Interviewer: What surface of the target does this antibody Fv cover?

Designer: It covers a short loop and the neighboring helices of an excisionase from Bacillota, a patch that mixes hydrophobic side chains, exposed backbone and charged groups. All structures and outcomes here are predictions, with no measured affinities behind them.

Interviewer: The target sequence is: MAKSIEDLSTKFLLTFEESSIYFGIGKNKLRNMANYSNTPPDWVVHNGNKTLIKRVLLEKYLLNAETI

The starting antibody is: VH: EVQLVQSGAEVKKPGSSVKVSCKASGYTFRSYLISWVRQAPGQGLEWMGEILPIIGTPYYAQKFQGRVTITADESTSTAYMELSSLRSEDTAVYYCARRPFYFGGDPTYWGQGTLVTVSS VL: NFMLTQPHSVSESPGKTVTISCTRSSGSILTSYIQWYQQRPGSAPTTVIYRSSIRPSGVPDRFSGSIDSSSNSASLTISGLKTEDEADYYCQSDDLDTDLVVFGGGTKLTVL

This is the structural model for those sequences.
Amino acid sequence: MAKSIEDLSTKFLLTFEESSIYFGIGKNKLRNMANYSNTPPDWVVHNGNKTLIKRVLLEKYLLNAETI
Amino acid sequence: EVQLVQSGAEVKKPGSSVKVSCKASGYTFRSYLISWVRQAPGQGLEWMGEILPIIGTPYYAQKFQGRVTITADESTSTAYMELSSLRSEDTAVYYCARRPFYFGGDPTYWGQGTLVTVSS
Amino acid sequence: NFMLTQPHSVSESPGKTVTISCTRSSGSILTSYIQWYQQRPGSAPTTVIYRSSIRPSGVPDRFSGSIDSSSNSASLTISGLKTEDEADYYCQSDDLDTDLVVFGGGTKLTVL
């Protein structure tokens, strides 16, 4: 089920699917990015068996990357 | 300014391979997607695949899976697309394009294109 | 995955307004951004709209992009048509479930 970017902009924690929609990053690319190194990034949260994304932290990470 | 400069035109025989290069400048190469898109004469744009150089994992369109290899060399800021088992229908202009990794970023920038002609 | 469908051709007179549509076949068009590319004969494509409605620097403000969620479509609108606008136009989006990039079939714009 697709969710709007506006609905997602108020959430602190997003699923991979929600993060994919919010950031415009394909799911497989996003999973590869989360698993790139042995140490999980600070924007990844494990809550039991669930893996979630801290929206604000991933946003800051992307804005601070040397991509611009 | 962002620039993508591709290798020159090639004429190939059926069954052979071609490797097209795309040298990038004016931005942080490792942090942007490089897509490969081809266009047969008189036809539309056809996406082949792409790579994010820092991760190194390519993503391919199903049609080209098994025949295309996309790589990136960070030390030279150059991406490559190799297409094997060439056929006459692979005659096309091959473009590289820099795409933002996430959609809060910059517009797509295109290389000049490389004509690959496959003739028997 | 989904397809993006564009009209094969459109034509209009100089000074008038034309709209080129781009309809997504399945799933909501709101789940990913739409890009529009202009390709003049013999040239590489260039971006005229990205993120569905944003113009890159240097693109005239007579180019605009919009989304109509009720018809599941995007539109490129070119007002004040000039002969130099005669080109092929492609829409493009991403299938975020499969990481595939999807192009529309292209629209030939003729300025009569």
């Amino acid at each position: 089920m697709a969710k709007s970017i506006e609905d997602l902009s108020t959430k602190f924690l997003l699923t991979f699917e929600e993060s994919s929609i919010y950031f415009g990053i394909g799911k497989n690319k996003l999973r590869n990015m989360a698993n790139y190194s042995n140490t999980p990034p600070d924007w990844v949260v494990h809550n039991g068996n669930k893996t979630l994304i801290k929206r604000v932290l991933l946003e800051k990470y992307l804005l601070n990357a040397e991509t611009i | 300014e962002v620039q993508l400069v591709q290798s020159g035109a090639e004429v190939k025989k059926p069954g052979s391979s071609v490797k097209v290069s795309c040298k990038a400048s004016g931005y942080t190469f490792r942090s942007y997607l490089i897509s490969w898109v081809r266009q047969a004469p008189g036809q539309g744009l056809e996406w082949m695949g792409e790579i994010l150089p820092i991760i190194g994992t390519p993503y391919y369109a199903q049609k080209f899976q098994g025949r295309v290899t996309i790589t990136a060399d960070e030390s030279t800021s150059t991406a490559y697309m190799e297409l094997s088992s060439l056929r006459s229908e692979d005659t096309a202009v091959y473009y590289c394009a820099r795409r933002p990794f996430y959609f809060g970023g910059d517009p797509t920038y295109w290389g000049q294109g490389t004509l690959v002609t496959v003739s028997s | 995955n989904f397809m993006l469908t564009q009209p094969h051709s459109v034509s209009e007179s100089p000074g008038k307004t034309v709209t080129i549509s781009c309809t997504r076949s399945s799933g909501s068009i709101l789940t990913s951004y739409i890009q529009w590319y202009q390709q003049r004969p013999g040239s590489a494509p260039t971006t005229v709209i990205y993120r569905s409605s944003i113009r890159p620097s240097g693109v005239p403000d007579r180019f605009s992009g919009s989304i109509d969620s009720s018809s599941n479509s995007a539109s490129l609108t070119i007002s004040g048509l000039k002969t130099e606008d005669e080109a092929d136009y492609y829409c493009q989006s991403d299938d975020l479930d499969t990481d595939l990039v999807v192009f529309g079939g292209g629209t030939k714009l003729t300025v009569l």

Numbering is sequential along each chain, and antibody residues are marked VH or VL. What happens with VL T31→L + VL L96→I?

Designer: The variant comes out behind the start in the prediction. Originally, VL T31 in CDR-L1 only grazes target I21, while VL L96 in CDR-L3 lies against target G24 and G26 and makes a backbone hydrogen bond with K27. Isoleucine branches closer to the backbone and may fit this glycine-rich loop less well, but the variant has no reliable pose, and neither mutation can be singled out.

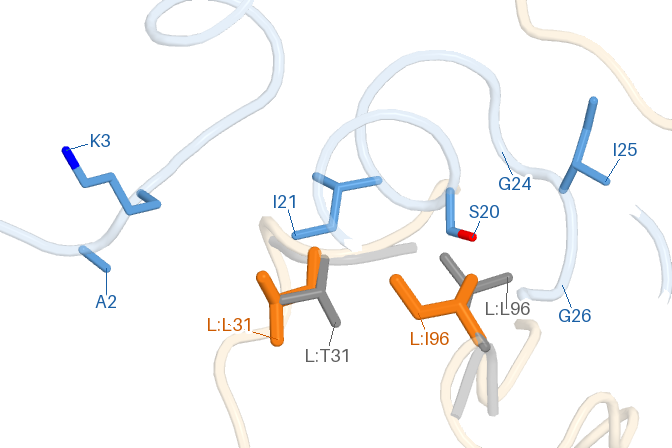
VL L96→I and VL T31→L near target I21, G24 and G26, with old side chains gray, new ones orange and target residues blue. Each close-up shows one of several predicted models, with close polar atoms joined by dashes; a bond that most other predictions lack is treated as absent in the text.

Interviewer: What about VH F103→T + VL L96→F?

Designer: The modelled interaction gets weaker. In the start, VH F103 in CDR-H3 pairs its backbone with target F23 and rests on G24, which VL L96 also touches. Reshaping both side chains may spoil the fit around that loop, though the new contacts cannot be placed with confidence.

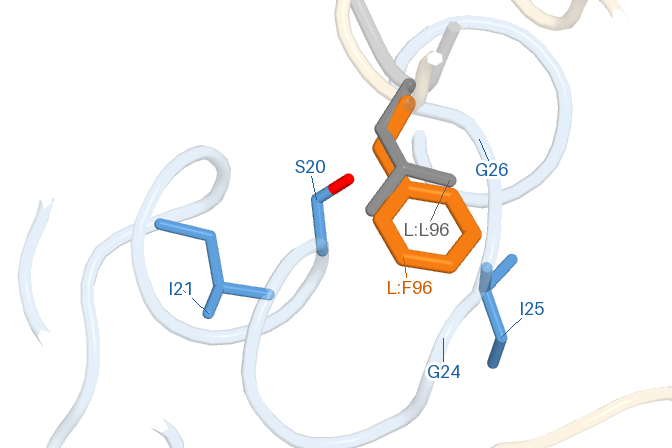
VL L96→F beside target G24, I25 and G26.

Interviewer: And VL L96→F + VL D99→T?

Designer: This falls far behind in the prediction. VL D99, also in CDR-L3, hydrogen-bonds to the backbone of target K27, N28 and K29 and to the N28 side chain, and forms a salt bridge with K29. Neutral threonine probably cannot sustain that network. The variant's pose is uncertain, however, and the phenylalanine may share the cost.

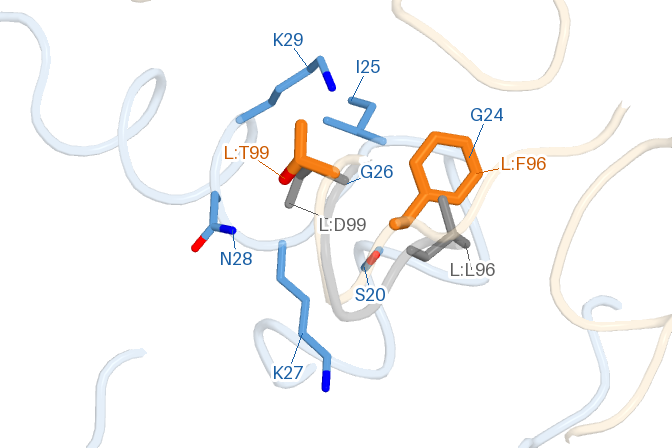
VL L96→F and VL D99→T, overlaid on the earlier pose, near target G24 through K29.

Interviewer: How does VH I54→M + VH Y102→P fare?

Designer: Its predicted interaction is much weaker, with no dependable pose. In the start, VH I54 in CDR-H2 just brushes target Y36, whereas VH Y102 in CDR-H3 sits against hydrophobic target I25 and L62. Proline removes the aromatic ring and constrains the backbone, making it the likelier cause, though the pair does not prove that.

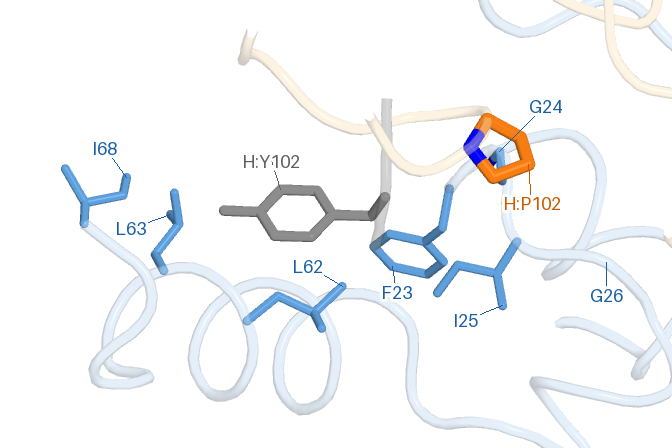
VH Y102→P, overlaid on the earlier pose, near target F23, I25 and L62.

Interviewer: What does VH Y59→S + VL T31→I do?

Designer: The prediction is about level, so the start remains the current lead. VH Y59 in CDR-H2 contacts target N28 and K29 and hydrogen-bonds to N32; serine hardly reaches K29. Meanwhile, VL I31 turns a glancing contact with target I21 into hydrophobic packing, and VH F103 shifts from target G24 to Y22. The gains and losses may cancel.

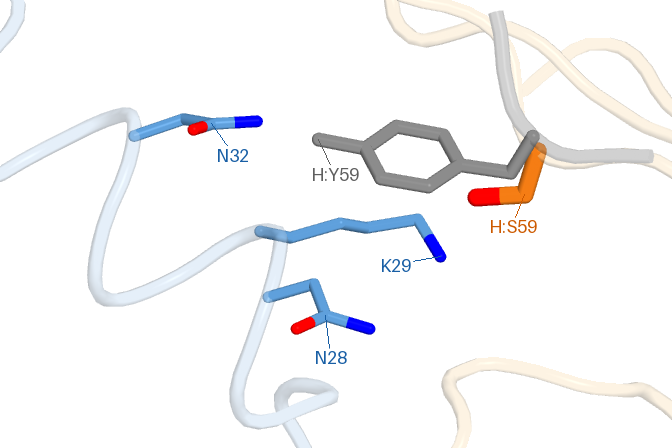
VH Y59→S beside target N28, K29 and N32.

Interviewer: And VH S31→Y + VH F103→V?

Designer: The modelled interaction is essentially unchanged, and neither is kept. In CDR-H1, VH S31 skims target E66, while the tyrosine rests on A65. VH V103 retains the backbone hydrogen bond with target F23 and packs there instead of on G24. That bond appears not to require an aromatic side chain.

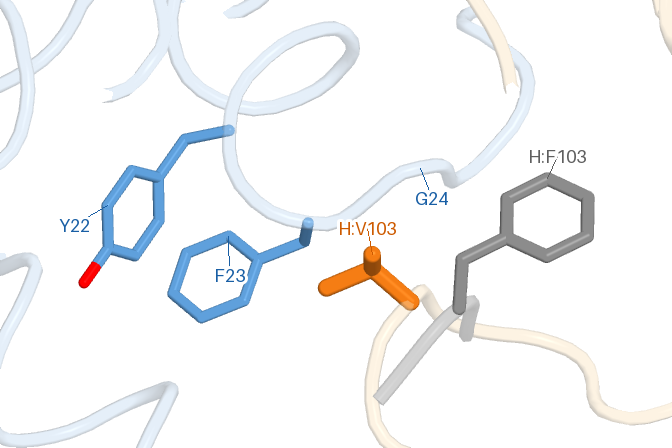
VH F103→V beside target Y22, F23 and G24.

Interviewer: What about VH F101→L?

Designer: It comes out ahead in the prediction and becomes the current lead. This CDR-H3 phenylalanine touches target I25, K29, M33 and L62, while leucine keeps only I25 and M33. Elsewhere, VH S31 settles onto target A65 and VH I55 onto N32, although VL Y33 leaves target I5 and VH R99 approaches the similarly charged target K29. A smaller hydrophobic residue may let the heavy chain seat better.

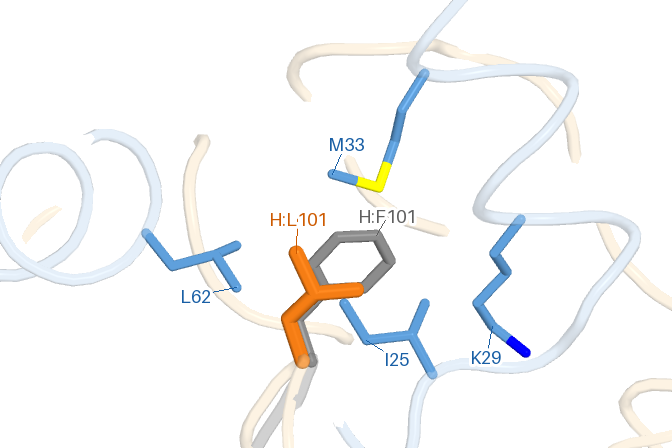
VH F101→L among target I25, K29, M33 and L62.

Interviewer: On that background, what does VH S31→A do?

Designer: It makes little predicted difference and is not kept. Alanine preserves the packing on target A65 but loses serine's hydrogen bond to that residue's backbone, and VH I55 slips off target N32. The hydroxyl seems dispensable.

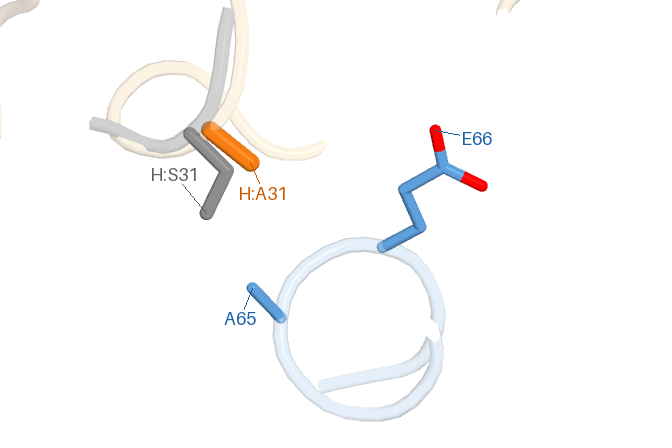
VH S31→A beside target A65 and E66.

Interviewer: And VH Y102→F?

Designer: The prediction is roughly a tie, so tyrosine stays. In the current lead, it contacts target I25, L62 and E66 and hydrogen-bonds to E66. Phenylalanine gives up that bond but adds packing on target F23 and L63, while VH Y32 picks up a hydrogen bond to E66. The ring probably matters more than its hydroxyl.

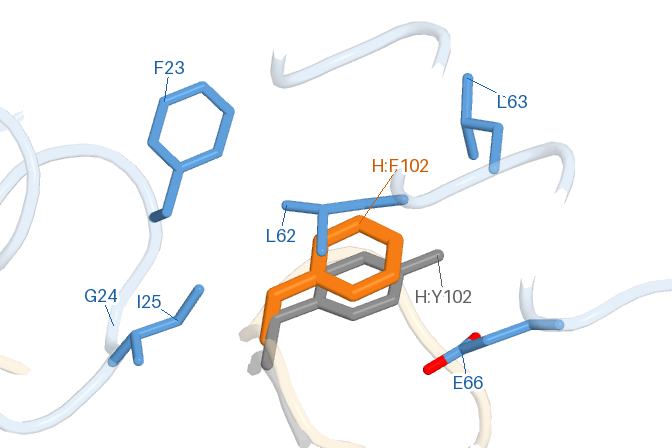
VH Y102→F among target F23, I25, L62, L63 and E66.

Interviewer: How does VL T98→K compare?

Designer: It comes out behind in the prediction. Either residue at this CDR-L3 position only grazes target N28, so the direct contacts do not explain it. Packing shifts elsewhere, with losses at target Y36 and E66 and gains at I5 and F23. Extra positive charge near target K27 and K29 might be unfavorable.

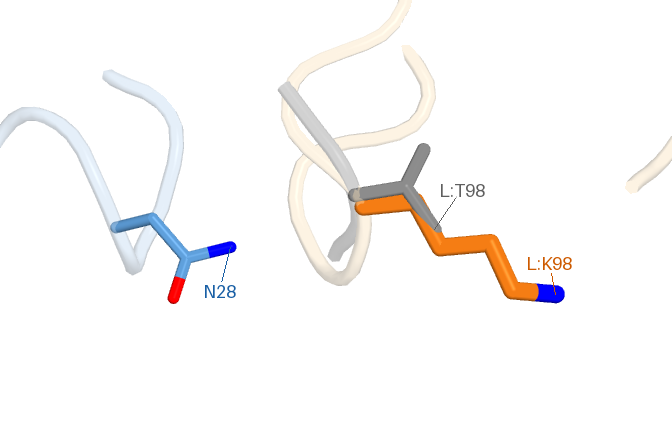
VL T98→K beside target N28.

Interviewer: What happens with VL D99→Q?

Designer: The modelled interaction gets far weaker, and no trustworthy pose emerges. Glutamine can form hydrogen bonds, but it is longer and uncharged. This single mutation suggests that the backbone of target K27 through K29, together with the K29 amine, calls for aspartate's compact carboxylate.

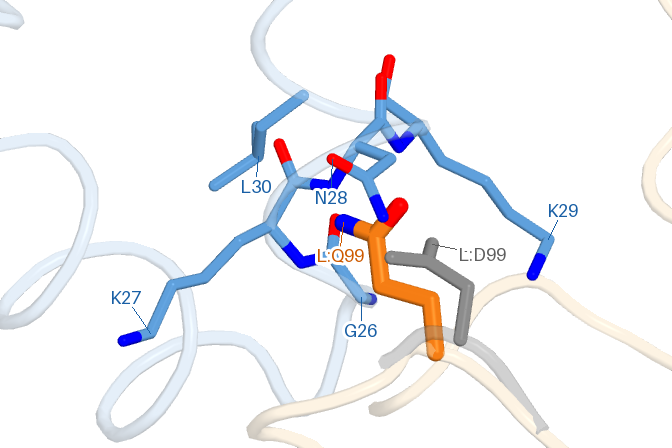
VL D99→Q, overlaid on the earlier pose, near target K27, N28 and K29.

Interviewer: What about VH I54→M + VH G105→Q?

Designer: The pair comes out far ahead in the prediction and becomes the current lead. VH I54 scarcely reaches target Y36 and Y61; methionine packs against A65 and makes a backbone hydrogen bond to Y36. In CDR-H3, VH G105 merely brushes target E66, whereas glutamine packs against it and hydrogen-bonds to it. VH T28 and VH S31 also gain packing there, though VH Y32 loses it. Better coverage of this helix end may explain the gain, but neither mutation is isolated. Methionine's presence here also points toward proline as the trouble in its earlier pairing.

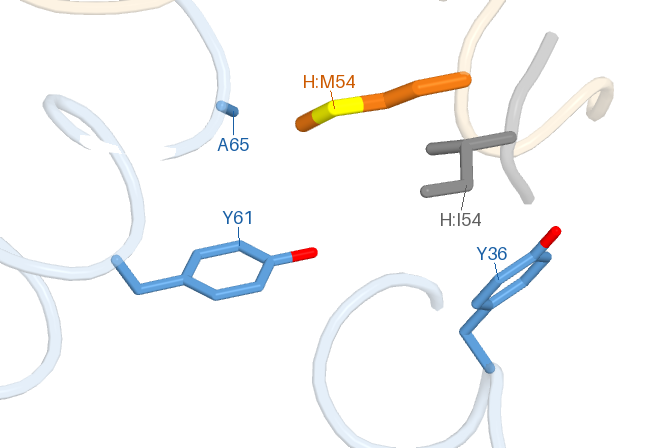
VH I54→M near target Y36, Y61 and A65.

Interviewer: And VH S31→A + VH G56→D?

Designer: The modelled interaction gets stronger, so both join the current lead. Alanine touches target A65 and E66 just as serine does, and VH position 56 in CDR-H2 has no persistent target contact either way. VH I55 regains target N32, VH M54 loses its Y36 bond and A65 packing, and VL D97 nears the similarly charged target E17. These contacts do not explain the gain. Alanine alone is neutral on an earlier background, which hints at a role for aspartate without establishing it.

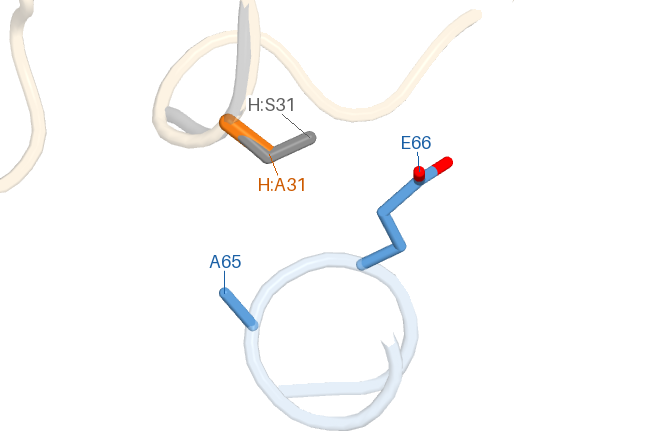
VH S31→A near target A65 and E66.

Interviewer: How does VH T28→W + VL D99→Q fare?

Designer: It lands far behind in the prediction, without a settled pose. In the current lead, VH T28 in CDR-H1 touches target E66 and hydrogen-bonds to its backbone, which bulky tryptophan may disrupt. Losing the VL D99 network could be enough, though, given the same mutation's effect alone.

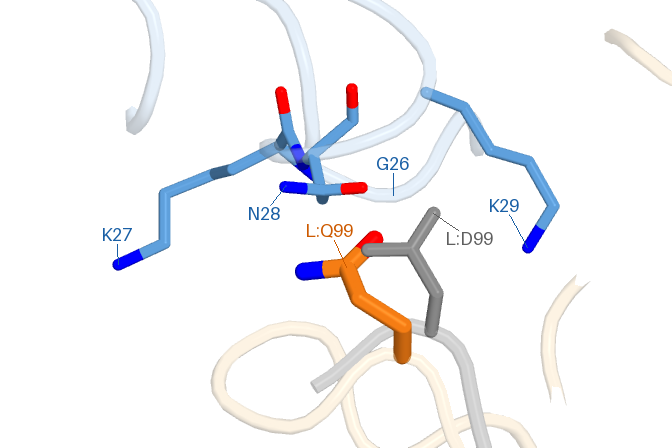
VL D99→Q beside target G26, K27, N28 and K29.

Interviewer: What does VH L33→E + VL D97→R do?

Designer: The predicted interaction becomes much weaker. In CDR-H1, glutamate keeps leucine's packing on target K29 and adds a salt bridge. In CDR-L3, arginine loses aspartate's salt bridge with target K27 and only skims K27 and N28. VH E50, VH L52 and VH I55 also lose packing. Reversing the charge beside a lysine plausibly hurts, and another acid may crowd those already around target K29; the pair cannot separate these effects.

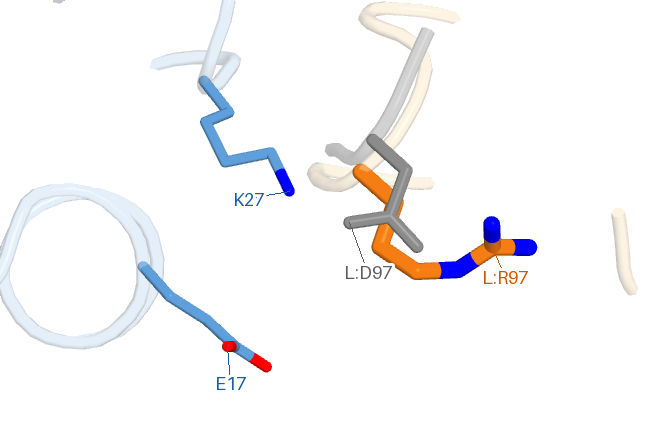
VL D97→R near target E17 and K27.

Interviewer: Which design is best overall?

Designer: The one carrying VH S31→A + VH I54→M + VH G56→D + VH F101→L + VH G105→Q, with VL unchanged. It comes out far ahead of the start in the prediction, with a confidently modelled interface.

Its sequence is: VH: EVQLVQSGAEVKKPGSSVKVSCKASGYTFRAYLISWVRQAPGQGLEWMGEILPMIDTPYYAQKFQGRVTITADESTSTAYMELSSLRSEDTAVYYCARRPLYFGQDPTYWGQGTLVTVSS VL: NFMLTQPHSVSESPGKTVTISCTRSSGSILTSYIQWYQQRPGSAPTTVIYRSSIRPSGVPDRFSGSIDSSSNSASLTISGLKTEDEADYYCQSDDLDTDLVVFGGGTKLTVL

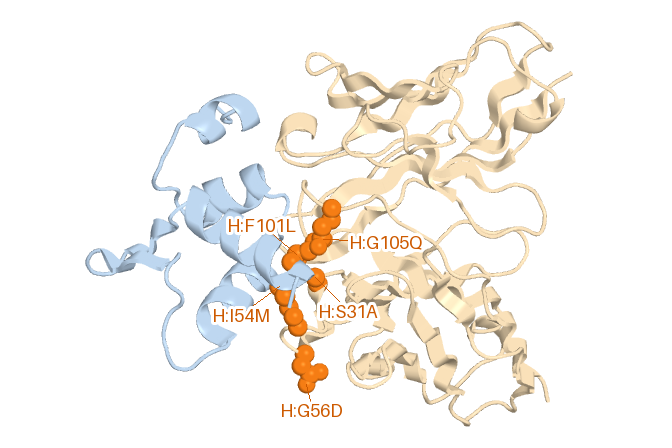
The whole final complex, with the target pale blue, the binder pale orange and side chains that differ from the start as orange spheres.

Interviewer: So what does this target want from a binder?

Designer: The predictions favor acids facing its lysines: VL D99 at the target K27 to K29 backbone above all, with VL D97 at K27 and VH E50 at K29. The hydrophobic patch of target I25, M33 and L62 suits leucine at VH 101 and an aromatic ring at VH 102. VL L96 and VH F103 hold the target loop and its flanks through backbone hydrogen bonds. Near target A65 and E66, the predictions favor VH M54 together with VH Q105, and they also favor pairing VH A31 with VH D56.

They disfavor neutral replacements for VL D99 and lysine at VL 98. On evidence from paired mutations only, they also argue against replacing VL L96, putting proline at VH 102, or combining arginine at VL 97 with glutamate at VH 33.